Minibinder designs against a Paeniclostridium sordellii SLT domain protein

The target was the transglycosylase SLT domain-containing protein from Paeniclostridium sordellii.

Target sequence: MKSIAKEYNLDPYLLAALGHFESRFDDKKYEKNSNNGIFRLSDQSATKLAKELNINNFKPENLIDEKTSLKLGAYYVSKYNDKNLDKTIQEWNVKNGEDDKFDRREYAHKYYLPKIEQNIKIFKILYPELSM

Starting binder: NEAAMQRVRQKLVSAMGREDAMKRQRLEEGGGKQTSSTAQIIEQDRPITAEMDALIAEFNRLAAQ

The predicted pose of the binder on its target:
């Protein structure tokens, strides 16, 4: 977690909060037609990110690999880590969503973002070593 | 203060576990899909969110001593 956050110039607590909220860092099975990996990326999103990172021979099944999931998620967040986390969280929820009837921008703004902000505070309490 | 701060950490871990159980239950009730509205999710989470905020505040008071 810490080294990936440093590589992408990200707050390690932000990455921890996202991974925890999405999967609790516990996703050992790939499920076709579902979101997978630590950050619950869609096959389409993961493939696009892997292409942008020039990862050779990427397959969506590789999302069960922790290192691969962390890299893809960190890269995605770093593209929008220009002080507009609300927009980043909204785009995250839209691109990885399955159900068009659910207003994902409202969910991201009103629920997801506040929970991520709360989880960052909690992880600073639980894991102060991440700041080192 | 260290023992009190550690008890707060333990309570935060417990609250996070209960929050996870609530999220799993919502998905099971929706057949594996999110069927609750944003407003329903916020209302269901309100007590646990308030508990976590109170624990964060308590930890910060203890740490400032």

All structures and binding outcomes here were computed predictions, and none was measured experimentally.

1. K33R, in the binder's loop, scored about level with the starting design, which remained the running best. Lys33 had formed a salt bridge with target Glu98, whereas arginine only grazed target Asp99. The bridge therefore seemed to contribute little.

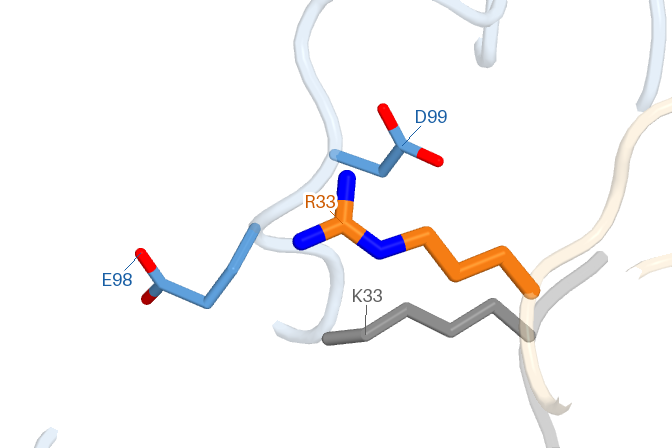
K33R beside target Glu98 and Asp99, with the old side chain in gray, the new one in orange and target residues in blue. Only one of the repeated predictions is pictured each time, with dashes for its possible hydrogen bonds; the text counts only contacts that most of the models share.

2. With the loop edit K23P, the modelled interaction got stronger, and this design became the running best. Lys23 had rested against target Phe21, its positive charge close to target Arg24. Proline made no lasting contact, but the pose shifted and binder Asp45 gained a salt bridge to target Lys115. Relief of repulsion or a stiffer loop may have helped, although the binder's own Arg24 now approached target Arg24.

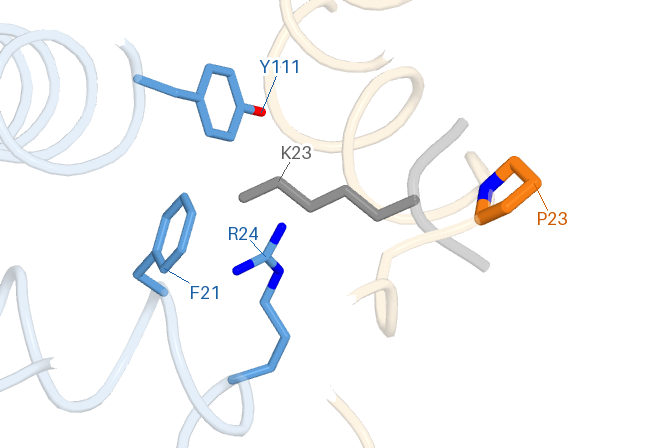
K23P with target Phe21, Arg24 and Tyr111.

3. D20S/M52L, an edit in each helix, scored above the running best and was carried forward with K23P. Ser20 replaced aspartate's salt bridge to target Arg24 with a hydrogen bond, while Leu52 lay against target Gln118 and Ile122 as methionine had. The less flexible leucine may have suited that patch, but neither edit was tested alone.

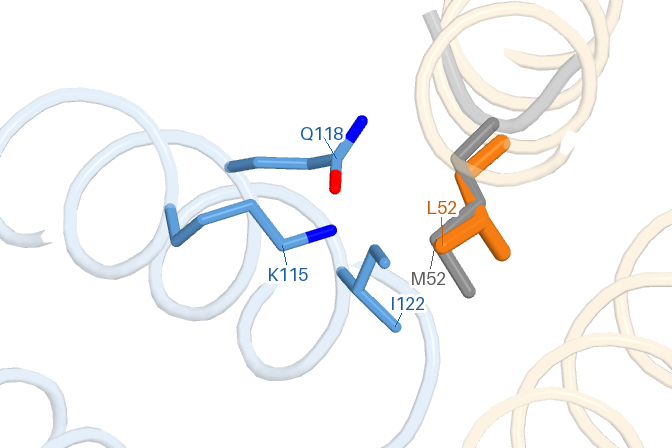
M52L with target Lys115, Gln118 and Ile122.

4. I41L, in the second helix, made the modelled interaction much weaker and was dropped. Leucine still touched target Tyr107 and Tyr111, but the pose moved and binder Thr38 lost contact with target Lys110. Since both side chains are hydrophobic and equal in size, isoleucine's branching near the backbone probably fitted the tyrosines better.

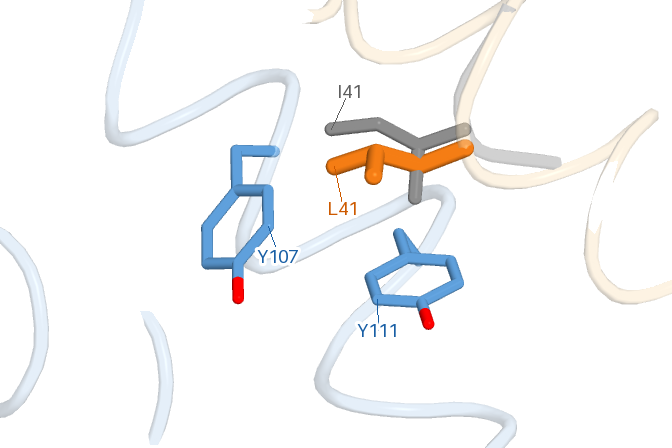
I41L with target Tyr107 and Tyr111.

5. The pair P23R/I41L scored below the running best and was not kept. Arg23 reached target Phe21, which proline had not, and Leu41 stayed on target Tyr107 and Tyr111. In the shifted pose, binder Ser20 lost its hydrogen bond to target Arg24. New packing of binder Thr38 against target Glu106, and of binder Asp45 against target Lys115, apparently did not compensate.

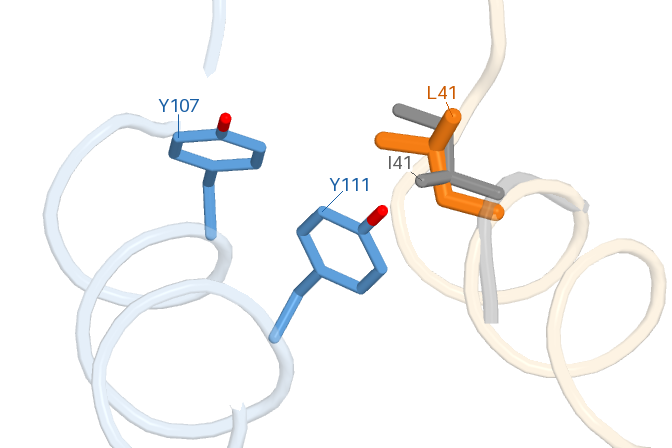
The I41L edit of P23R/I41L, with target Tyr107 and Tyr111.

6. P23R alone weakened the modelled interaction, so proline stayed. Arginine gained contact with target Phe21, but the binder shifted, its Thr38 traded target Lys110 for Glu106, and its Asp45 lost the salt bridge to target Lys115. Lysine and arginine had now both trailed proline, suggesting that a long, positive side chain was unhelpful here.

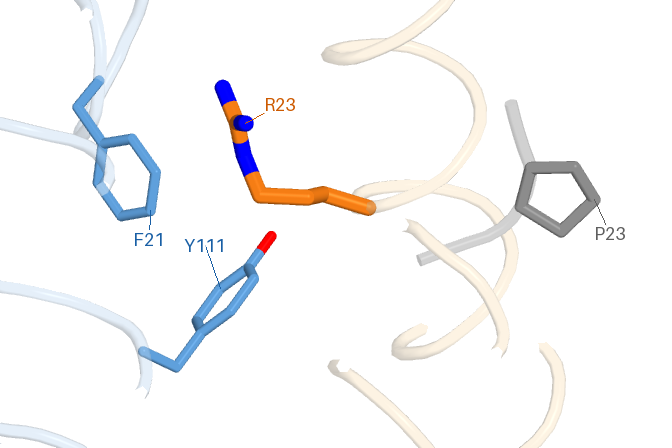
P23R with target Phe21 and Tyr111, the old binder overlaid on the new pose.

7. R24E, in the binder's loop, left the modelled interaction essentially unchanged and was not adopted. Neither arginine nor glutamate held a steady contact with the target, which may be why reversing the charge mattered so little.

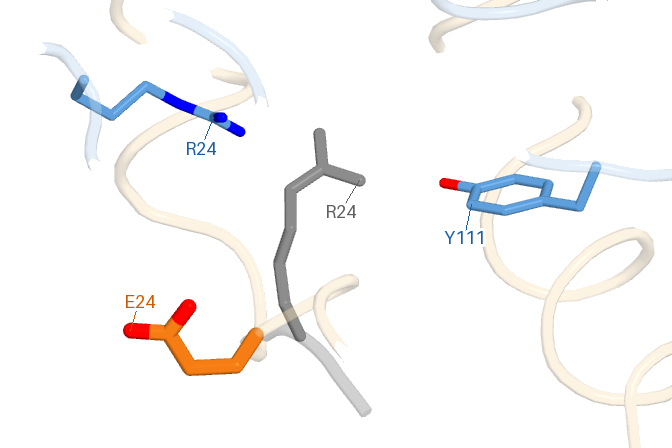
Binder edit R24E with target Arg24 and Tyr111.

8. The loop edit T35V scored far below the running best and was discarded. Neither residue engaged the target consistently, though binder Thr38 came away from target Lys110. Threonine's hydroxyl might have supported the local backbone shape, but the contacts did not explain so large a loss.

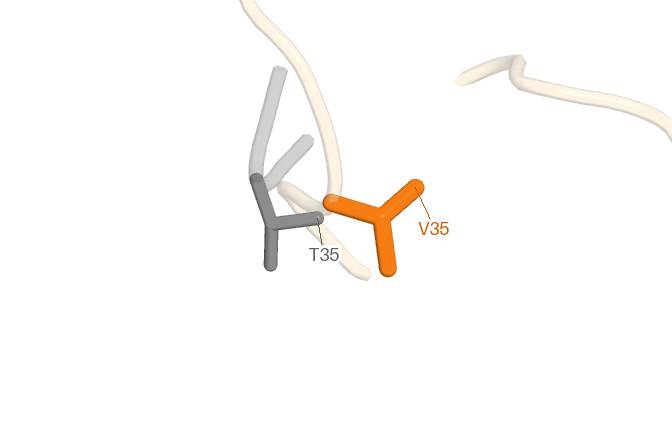
T35V, with no target residue near enough to be drawn.

9. K33Q scored about the same as the running best, which was retained. Lys33 only brushed target Lys101 in this background, and glutamine had no regular partner. Binder Arg26 came near the like charge of target Arg40 without evident cost. Position 33 again appeared tolerant.

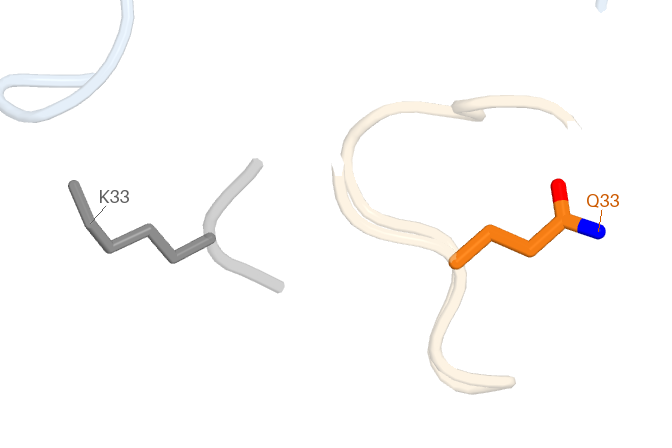
K33Q, the old binder overlaid on the new pose, with no target residue near enough to be drawn.

10. Under I41L/T49Q, both in the second helix, the modelled interaction got much weaker, and neither edit was kept. Gln49 preserved threonine's hydrogen bond to target Lys115, but the backbone hydrogen bond to target Gln118 disappeared. Leu41 remained on the target tyrosines, and binder Thr38 again lost target Lys110. I41L alone had caused a large drop, so the share due to T49Q was unclear.

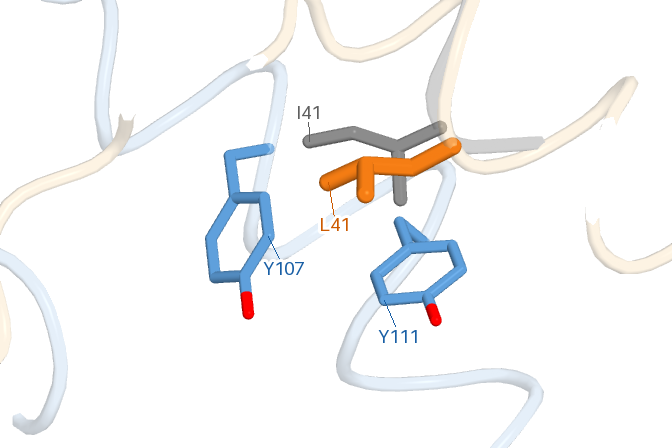
The I41L edit of I41L/T49Q, with target Tyr107 and Tyr111.

11. L12A, in the first helix, scored far below the running best and was rejected. Leucine had spanned target Ile122 and Ile125, whereas alanine reached only Ile122. The pose shifted, and target Arg24 exchanged its hydrogen bond with binder Ser20 for bonds to the binder backbone at Gly17 and Glu19. A methyl group was probably too small to cover this hydrophobic patch.

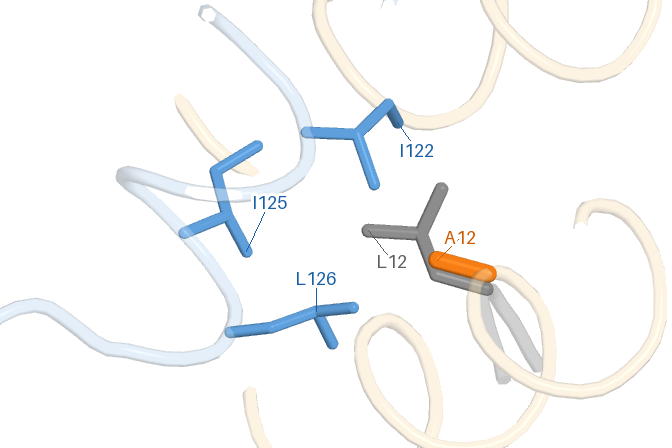
L12A with target Ile122, Ile125 and Leu126.

12. L52T, in the second helix, gave a weaker modelled interaction, and leucine was retained. Threonine touched the same target residues, Gln118 and Ile122, and binder Arg24 gained contact with target Phe21. Being shorter and partly polar, threonine presumably buried Ile122 less well.

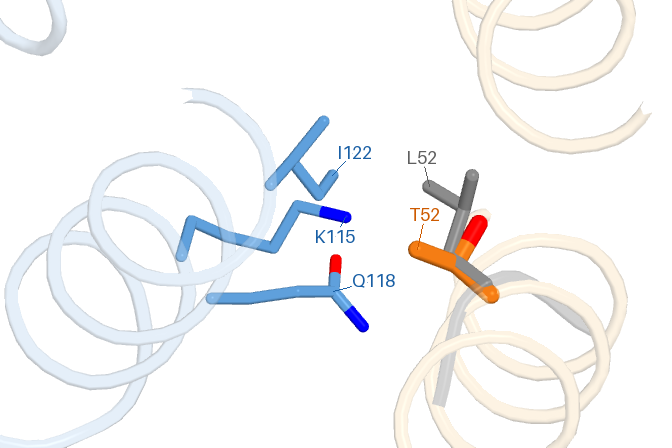
L52T with target Lys115, Gln118 and Ile122.

13. The loop combination P23R/T35V scored below the running best and was set aside. Unlike proline, Arg23 leaned on target Phe21 and hydrogen-bonded to its backbone, while position 35 still lacked a steady partner. As the pose moved, binder Asp45 lost its salt bridge to target Lys115, and binder Thr38 and Ile56 left target Lys110 and Lys121, respectively. Losses along the helix seemed to outweigh the gains at Phe21.

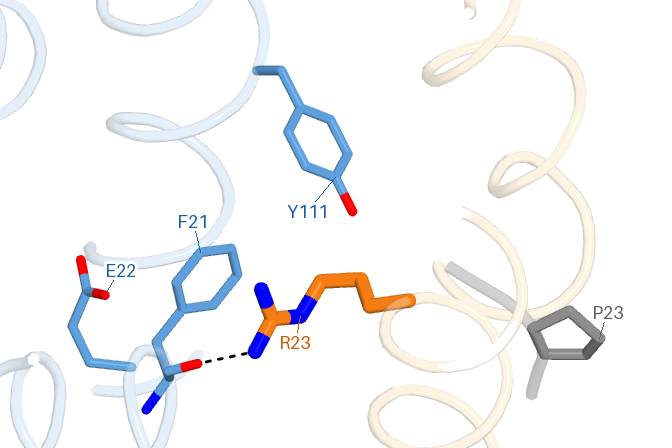
P23R with target Phe21, Glu22 and Tyr111, the old binder overlaid on the new pose.

14. T35V/I41L weakened the modelled interaction and was not carried forward. Val35 now met target Phe102 while binder Gln34 lost that contact, and Leu41 kept target Tyr107 and Tyr111. The drop was smaller than for either edit alone, perhaps because binder Thr38 stayed against target Lys110.

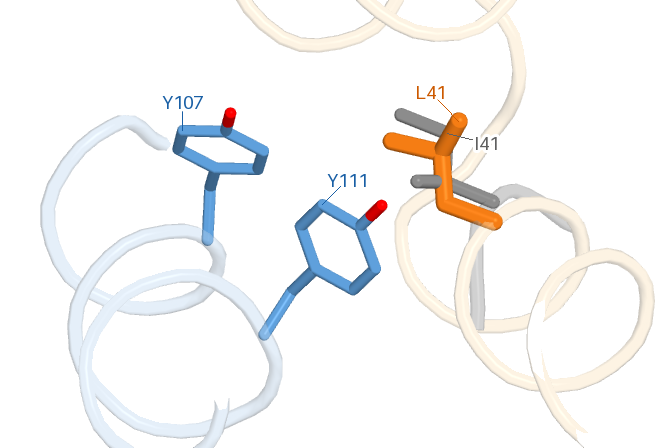
The I41L edit of T35V/I41L, with target Tyr107 and Tyr111.

15. With D45W in the second helix, the design scored below the running best, so aspartate stayed. Tryptophan still lay against target Tyr111 but gave up aspartate's hydrogen bond to it and the salt bridge to target Lys115. Binder Thr38 also lost target Lys110. This site appeared to prefer a small, negative hydrogen-bond acceptor to aromatic bulk.

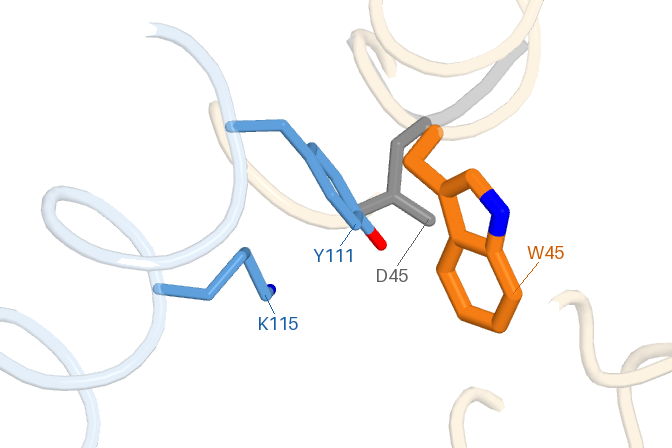
D45W with target Tyr111 and Lys115.

16. Q34F/I42Y, in the loop and second helix, scored on a par with the running best and did not replace it. Phe34 kept glutamine's contact with target Phe102 and added Arg104 and Tyr107. Ile42 had touched target Lys110 and Tyr111, whereas Tyr42 reached target Phe21, Tyr107, Tyr111 and Lys115, hydrogen-bonding to Tyr107. The pose shifted, however: binder Ser20 lost its hydrogen bond to target Arg24, and binder Thr38 and Ile41 left target Lys110 and Tyr107, respectively. Gains and losses may have cancelled.

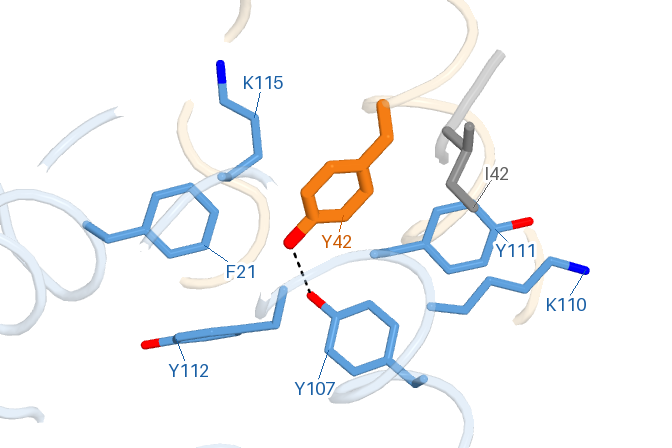
I42Y with target Phe21, Tyr107, Lys110, Tyr111, Tyr112 and Lys115.

The overall best was design 3, carrying D20S/K23P/M52L. It scored far above the starting design, and its interface was predicted with confidence.

Final binder: NEAAMQRVRQKLVSAMGRESAMPRQRLEEGGGKQTSSTAQIIEQDRPITAELDALIAEFNRLAAQ

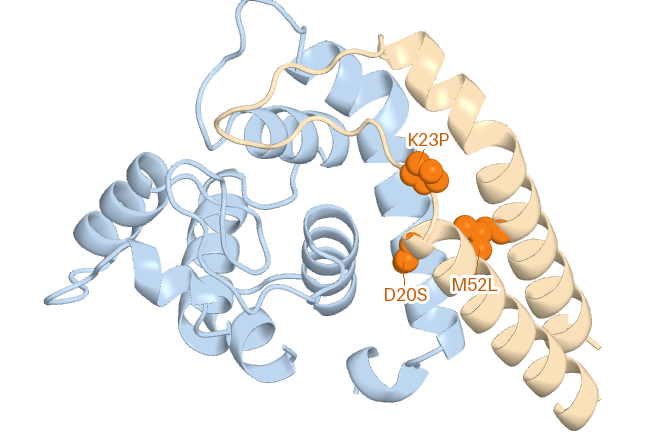
The whole final complex, with the target in pale blue, the binder in pale orange and side chains that differ from the start as orange spheres.

The predictions favored a binder that covered target Ile122, Phe123, Ile125 and Leu126 with hydrophobic side chains, supplied here by binder Leu12, Val13, Met16, Leu52, Ile56 and Phe59. Leucine did much better than alanine at 12 and better than threonine at 52. Target Tyr107, Lys110 and Tyr111 were covered by binder Thr38, Ile41 and Ile42, with isoleucine strongly preferred to leucine at 41. Between these patches, the favored design offered polar partners: binder Asp45 for target Tyr111 and Lys115, binder Glu19 and Thr49 for Lys115, and binder Asp53 for target Gln118. Binder Ser20 hydrogen-bonded to target Arg24.

In the binder's loop, the predictions favored Pro23 and Thr35 even though neither held the target steadily, while positions 24 and 33 tolerated the edits tried. They argued against lysine or arginine at 23, valine at 35 and tryptophan at 45. Extra aromatic contacts from 34 and 42 together brought no predicted gain when existing contacts were lost alongside them.